Engineer: The target is a CRM domain-containing protein from Desulfurococcaceae: MRKKERKVGEVLSEPARVRLGKNGINENVLNEIKRHLDEEKIIKVKVLKSLIKMGYEVNQVAEEVASALNAEIIDVRGHTFTLRSKPKRS

The starting nanobody, numbered sequentially along its chain, is: QVQLQESGGGLVQPGGSLRLSCAASGSTSIPALMGWYRQPPGKQREWVATIFKSGNPMYADSVKGRFAISRDNAKNTVYLQMNDLKPEDTAVYYCNAFVEMVSSWGQGTQVTVSS

Computed backbone of the complex, before any changes:
Amino acid sequence: MRKKERKVGEVLSEPARVRLGKNGINENVLNEIKRHLDEEKIIKVKVLKSLIKMGYEVNQVAEEVASALNAEIIDVRGHTFTLRSKPKRS
Amino acid sequence: QVQLQESGGGLVQPGGSLRLSCAASGSTSIPALMGWYRQPPGKQREWVATIFKSGNPMYADSVKGRFAISRDNAKNTVYLQMNDLKPEDTAVYYCNAFVEMVSSWGQGTQVTVSS
Repeated sequence: MRKKERKVGEVLSEPARVRLGKNGINENVLNEIKRHLDEEKIIKVKVLKSLIKMGYEVNQVAEEVASALNAEIIDVRGHTFTLRSKPKRS
Repeated sequence: QVQLQESGGGLVQPGGSLRLSCAASGSTSIPALMGWYRQPPGKQREWVATIFKSGNPMYADSVKGRFAISRDNAKNTVYLQMNDLKPEDTAVYYCNAFVEMVSSWGQGTQVTVSS
């Protein structure tokens, strides 16, 4: 089935698809987020209290993940951030 | 294609130290994320530490305070300083780099902590 781009309003009103916890930001979770961006173009991510207690701030995590995946941050609220895929450059 | 070369493994007594290195070649891009993972005997590979291009590190709870990850972006190299080593740190240590949306793995270097 062909993936359908989701509207920003739908994503912002739904629970986060990916949660970042005590296992940090590692190769597996970056690939998981990338898969959601490839399939749906928009992904909401939640930063769990366990990661915050390890000393990581939501805004900083959002910037690092967005940079790693060449994605755009379109929302940061509470302990969540939302990314949107950018067009591929050649 | 990115190629990763680990070095620095070996045999060390409990309480000792080792420094691992991993150089990434074959790409002009600075890796967005580099990291270390390990596979203890008879167990699955587990996350040890990662470090972003910015230099911001993250650590698994089991190594926090004993291990320090760092990177040199000019050399596309990541390091893992391992202090106060324990027998449970015995494992094959693998380097990973996330470059241009692609993950690459090294072949691993053995670390053995034994009296």

Analyst: Every structure and outcome here is a computed prediction, with no laboratory measurement behind it.

Engineer: What would you expect P57T to do to predicted binding strength?

Analyst: It is expected to strengthen it, so this mutant becomes the template, the design that further mutations build on. Proline and threonine at this CDR2 position both only graze target Y56. Elsewhere, binder F98 trades target L69 for E27, and binder L33 leaves target N26. Replacing proline may let the backbone settle more comfortably, but the contacts offer no clear explanation.

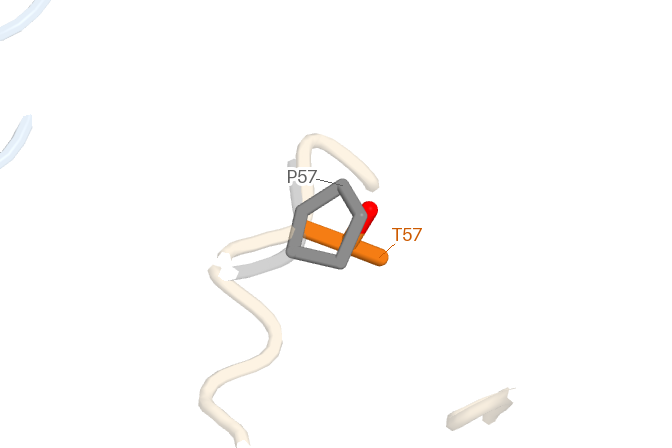
P57T, with the old side chain gray and the new one orange; target residues, blue in close-ups, are too distant to appear here. Throughout, dashed lines are the polar contacts of just the one model drawn; the description keeps to bonds found in a majority of the models.

Engineer: What's the binding outcome of N56L?

Analyst: A predicted reduction. This CDR2 asparagine hydrogen-bonds to E64 on a target helix, whereas leucine only rests against target Q60 and E64. Binder M58 also loses target L51. A small hydrocarbon surface seems a poor exchange for the bond, even with a new one from the binder's T57 backbone to target Y56.

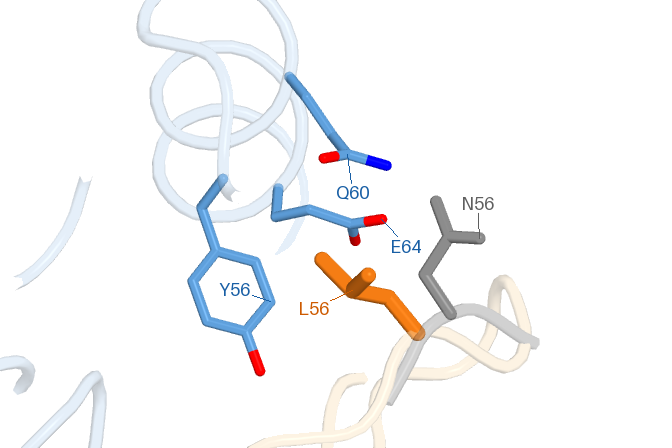
N56L beside target Y56, Q60 and E64.

Engineer: Is F98M a favorable change?

Analyst: It is predicted to be neutral, so the template keeps phenylalanine. In CDR3, that ring lies against target E27 and L30, and methionine retains only L30. A flexible, nonpolar chain covering this leucine is apparently an adequate substitute.

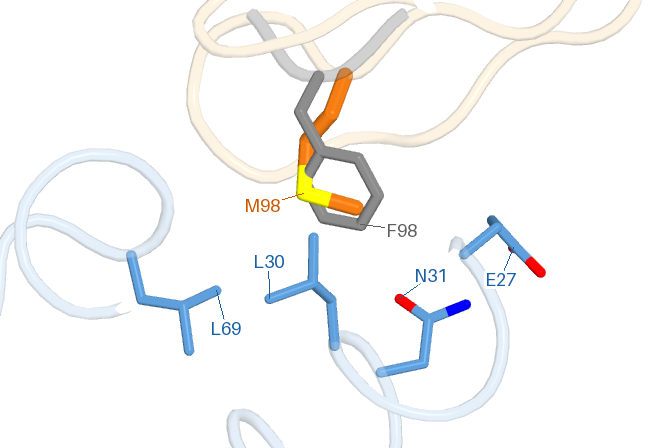
F98M with target E27, L30, N31 and L69.

Engineer: Does N96R weaken predicted binding?

Analyst: Yes, the prediction is far worse. The CDR3 asparagine sits against target E27, and arginine might seem a natural partner for that acid. However, the mutant has no reliable modelled placement on the target, so its contacts are unknown. The long side chain may simply lack room.

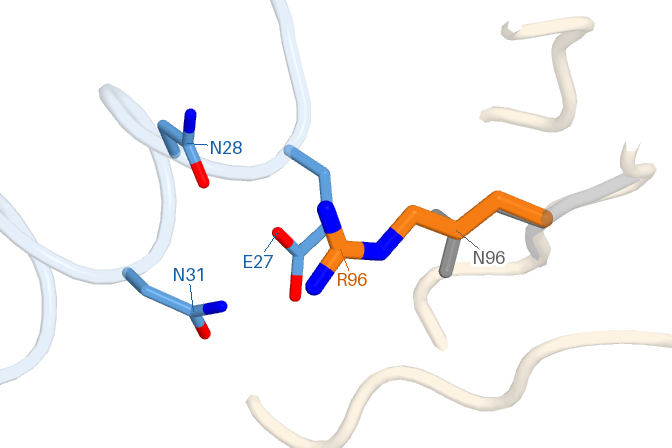
N96R overlaid on the template's pose, near target E27, N28 and N31.

Engineer: Is F52W worth synthesizing, going by its predicted affinity?

Analyst: No, it is predicted to bind much worse. Binder F52, in CDR2, packs against target I25 and E64. Tryptophan keeps both and reaches V65, but across the interface, target E27 loses its hydrogen bond with binder S103 and its contact with F98. I infer that the larger ring nudges the binder out of position.

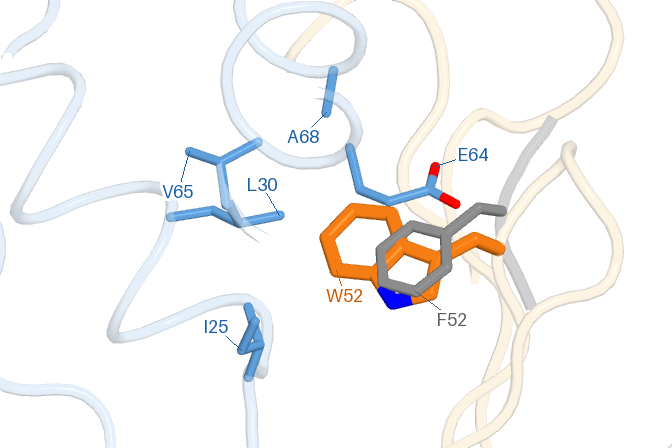
F52W among target I25, L30, E64, V65 and A68.

Engineer: What's your best estimate for the smaller substitution, F52L?

Analyst: It weakens binding, by this computed estimate, though less severely. Leucine still touches target I25 and E64, and binder L33 picks up I25 and N26, while binder F98 loses E27. Leucine preserves the nonpolar character but presumably fills the space less well than a flat ring.

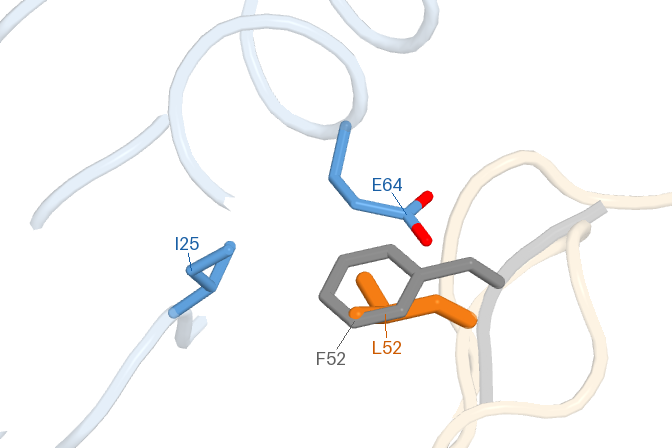
F52L next to target I25 and E64.

Engineer: What would you expect from N56W?

Analyst: Binding is predicted to strengthen, and this becomes the template. The hydrogen bond to target E64 goes, but tryptophan spreads across target Y56, Q60, V61 and E64. Leucine gave up the same bond and fared worse, which suggests that a broad aromatic face can repay the loss where a small branched chain cannot.

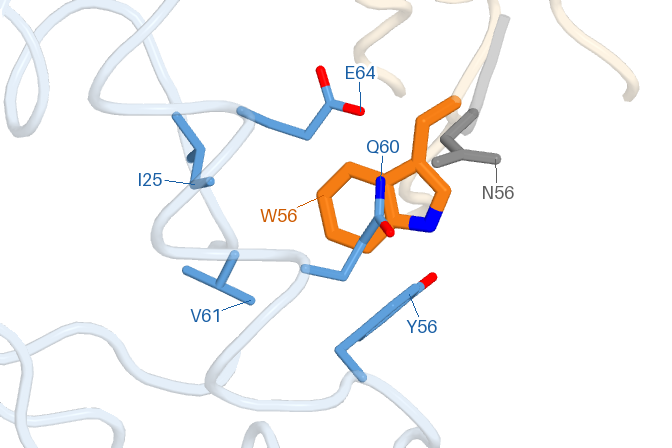
N56W with target I25, Y56, Q60, V61 and E64.

Engineer: How does binding come out with S103P?

Analyst: Reduced, in the prediction. This CDR3 serine both touches and hydrogen-bonds to target E27. Proline stays in contact but has no donor to offer. Binder Y37 also loses its bond to the E27 backbone, and binder N96 loses contact with that residue, so the whole cluster around the glutamate appears to loosen.

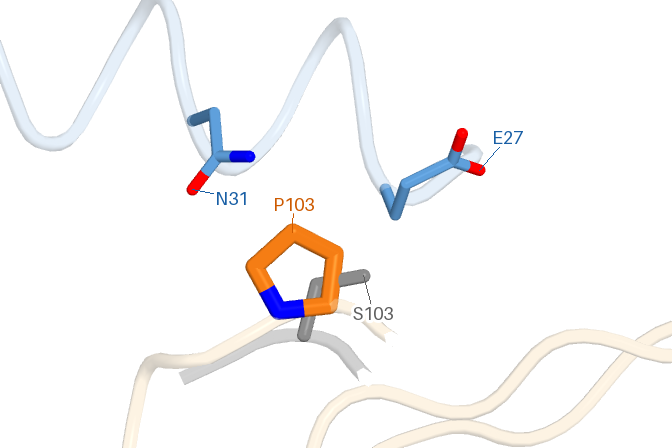
S103P near target E27 and N31.

Engineer: Is F52Y favorable?

Analyst: No, it is predicted to be strongly unfavorable. Tyrosine keeps the packing on target I25 and E64 and adds a hydrogen bond to the I25 backbone. Meanwhile, binder L33 shifts from target L30 to N26, and binder Y37 loses both N26 and its bond to the E27 backbone. Accommodating the hydroxyl seems to cost more than the new bond returns.

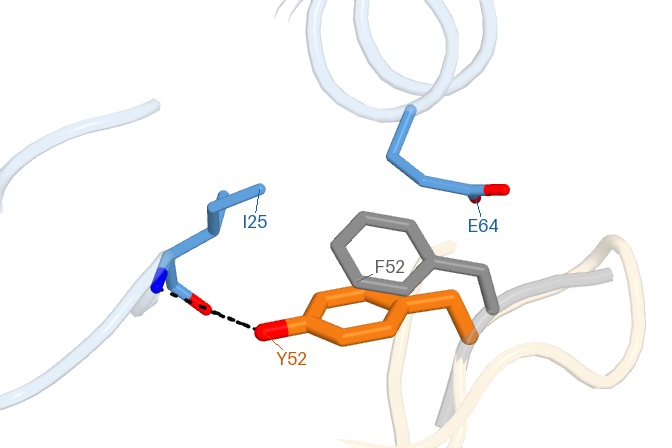
F52Y beside target I25 and E64.

Engineer: Is F98L predicted to weaken binding?

Analyst: Yes, it is expected to. In this template, binder F98 lies against target L30 and N31, while leucine only brushes L30. Since methionine was tolerated, aromaticity looks less important here than having enough reach to cover L30.

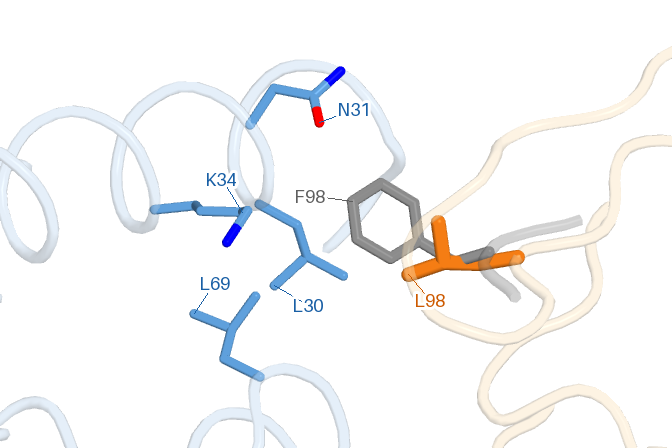
F98L with target L30, N31, K34 and L69.

Engineer: Is Y59W worth making?

Analyst: No, it is predicted to bind worse. This CDR2 residue hydrogen-bonds to target Y56 through its backbone, and tryptophan preserves that bond. The bulkier ring gains no new contact, and the interface doesn't reveal why it does harm.

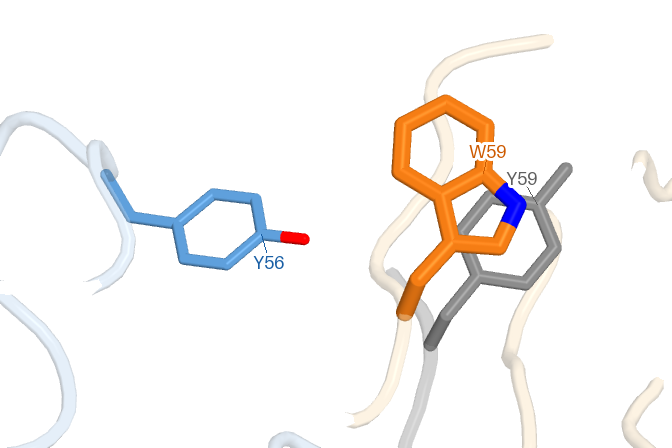
Y59W and target Y56.

Engineer: Does S54K strengthen, weaken or preserve modelled binding?

Analyst: It weakens it greatly, by this computed estimate. The CDR2 serine hydrogen-bonds to target E64, but lysine hardly reaches that residue despite its complementary charge. Binder F98 also swaps target N31 for L69. A short hydroxyl side chain seems to suit the geometry in a way that a long, flexible amine does not.

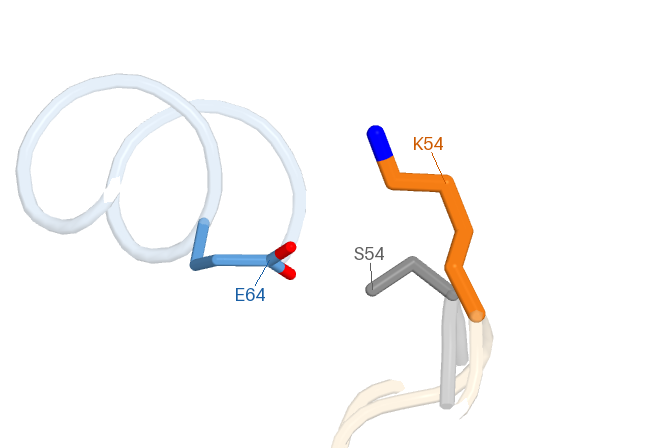
S54K near target E64.

Engineer: What should L33M do to binding, if anything?

Analyst: It is expected to strengthen it, making this mutant the template. Both leucine and methionine at this CDR1 position pack against target L30, so no new partner accounts for the gain. The unbranched methionine may adapt more closely to the same nonpolar surface.

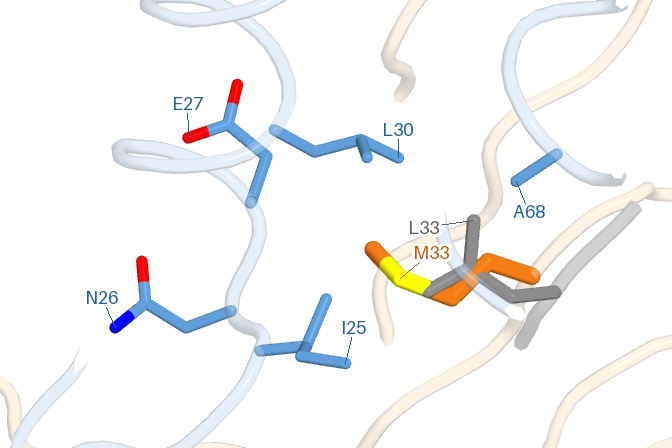
L33M among target I25, N26, E27, L30 and A68.

Engineer: With M33 in place, what's the outcome of F52Y?

Analyst: Again a large predicted reduction. Binder F52 now touches target I25, E64 and A68. Tyrosine keeps only I25 and bonds to its backbone. Binder M33 gains target N26 and E27, but Y37 loses its hold on those residues, and W47 leaves target N23. Seeing Y37 disturbed in both backgrounds supports the idea that the hydroxyl displaces the binder.

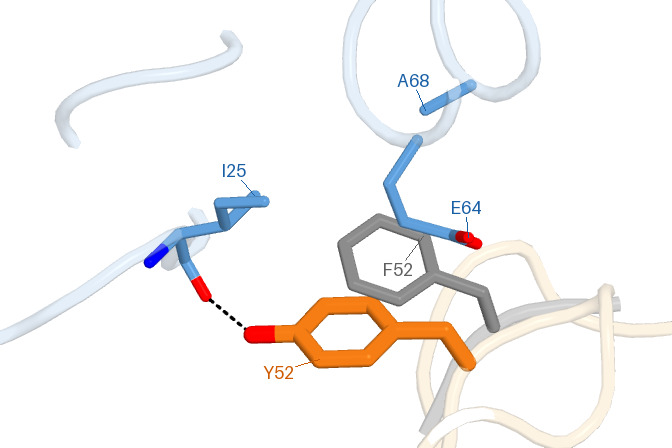
F52Y in the M33 template, with target I25, E64 and A68.

Engineer: Is S103M a favorable change?

Analyst: No, the prediction is unfavorable. Methionine touches target E27 without the serine's hydrogen bond. Binder W105 gains a bond to E27, but binder Y37 and T50 lose theirs to the backbones of target E27 and I25, respectively. Together with the proline result, this suggests that the position needs a small hydrogen-bond donor.

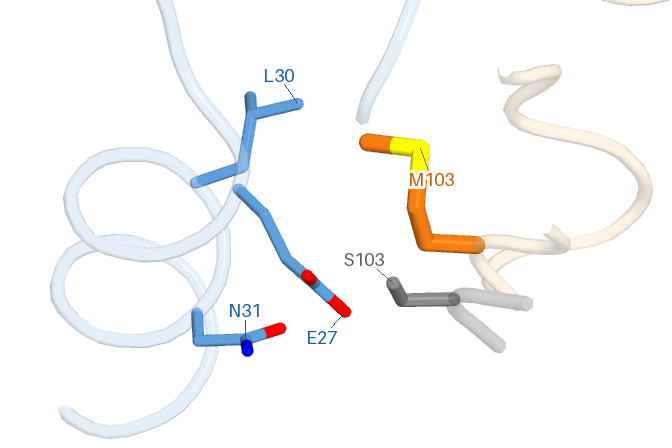
S103M beside target E27, L30 and N31.

Engineer: Is Y59L expected to weaken binding?

Analyst: No, predicted binding looks unaffected, and the template keeps tyrosine. The binder's backbone bond to target Y56 survives, as it needs no particular side chain. The ring therefore seems dispensable, although the tryptophan result shows that not every replacement is harmless.

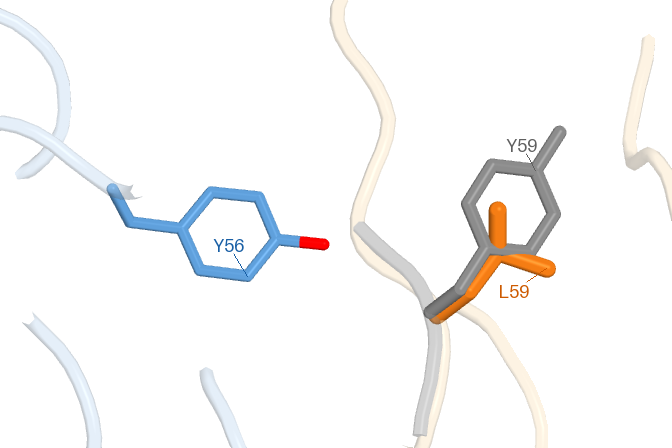
Y59L and target Y56.

Engineer: Would S54N be worth synthesizing?

Analyst: No, it is expected to bind much worse. Asparagine hydrogen-bonds to target E64 just as serine does, so the contacts don't explain the drop. With lysine also faring badly, I suspect that small size or local backbone shape matters in addition to the bond.

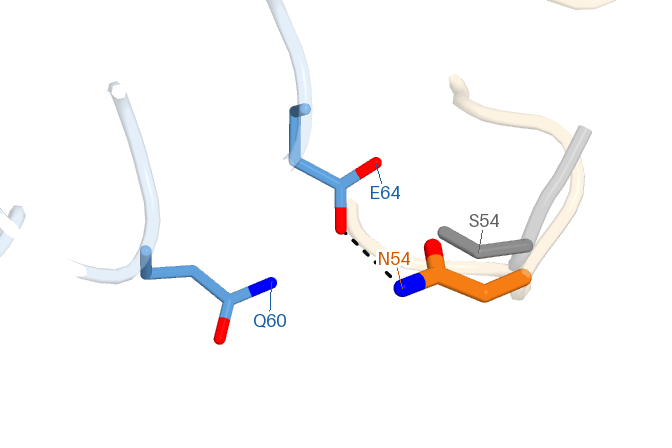
S54N with target Q60 and E64.

Engineer: What's your estimate for W56Y?

Analyst: It preserves binding, by this computed estimate, and tryptophan stays in the template. The binder's tyrosine keeps target Q60 and E64 but gives up target Y56 and V61. Leucine touched that same remaining pair and did poorly in an earlier template, so an aromatic face may matter more than how many residues it reaches.

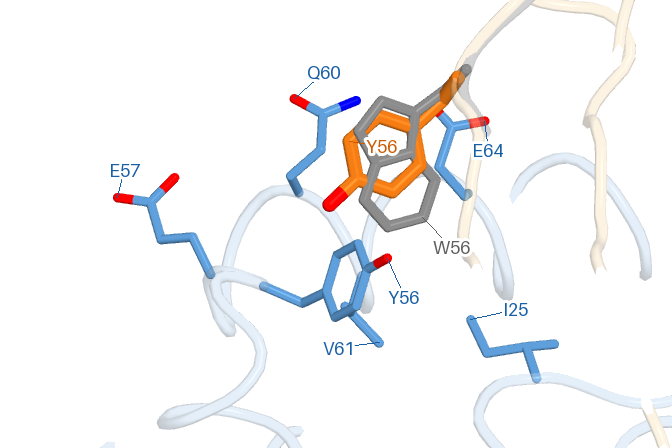
Binder W56Y with target I25, Y56, E57, Q60, V61 and E64.

Engineer: What would you expect F98P to do?

Analyst: It is predicted to weaken binding a great deal. Phenylalanine's packing on target L30 and N31 gives way to glancing contact with E27 and L30, and binder M101 loses target K34 and L69. Proline lacks reach, and its rigid backbone may also reshape CDR3.

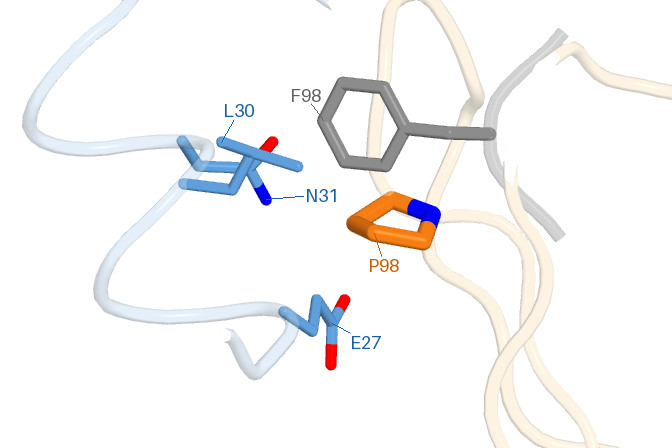
F98P near target E27, L30 and N31.

Engineer: Which design comes out best overall?

Analyst: The one carrying L33M+N56W+P57T. It is predicted to bind far better than the start, with a confidently modelled interface. Its sequence is: QVQLQESGGGLVQPGGSLRLSCAASGSTSIPAMMGWYRQPPGKQREWVATIFKSGWTMYADSVKGRFAISRDNAKNTVYLQMNDLKPEDTAVYYCNAFVEMVSSWGQGTQVTVSS

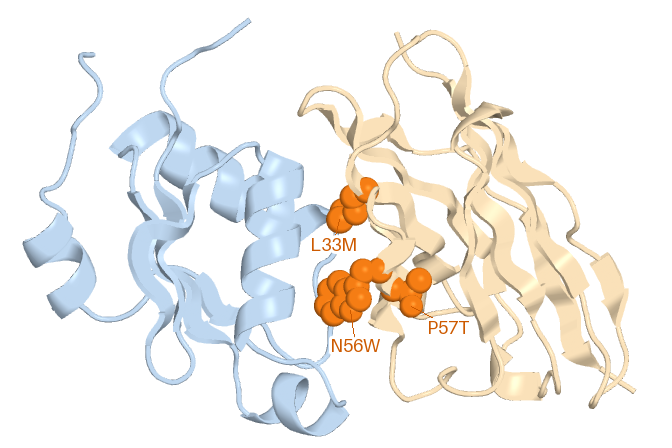
The final complex, with the target pale blue, the binder pale orange and the side chains changed from the start shown as orange spheres.

Engineer: So what does this target want from a binder?

Analyst: The predictions favor a close fit along the target's N23 to N26 loop and the helical surfaces around E27 and E64. Binder W47 and M58 cover that loop, while T50 and Y37 hydrogen-bond to the backbone at target I25 and E27. None of those four is mutated here, but several mutants with poorer predictions disturb them.

Around target E64, the predictions favor phenylalanine at binder position 52, serine at 54 and an aromatic residue, tryptophan or tyrosine, at 56, with threonine preferred to proline at 57. Around target E27, they favor keeping the compact, polar binder residues N96 and S103. Target L30 is best served by nonpolar side chains with enough reach: methionine at binder 33, and phenylalanine or methionine at 98. Binder 59 contributes through its backbone and accepts tyrosine or leucine.

The predictions argue against long, positively charged residues at binder 54 or 96, despite the nearby glutamates, and against even asparagine at 54. They also disfavor tryptophan at 59, leucine at 56 or 98, proline at 98 or 103, methionine at 103, and enlarging, shrinking or hydroxylating F52. An added contact or hydrogen bond is a poor bargain in these models when it unsettles the rest of the interface.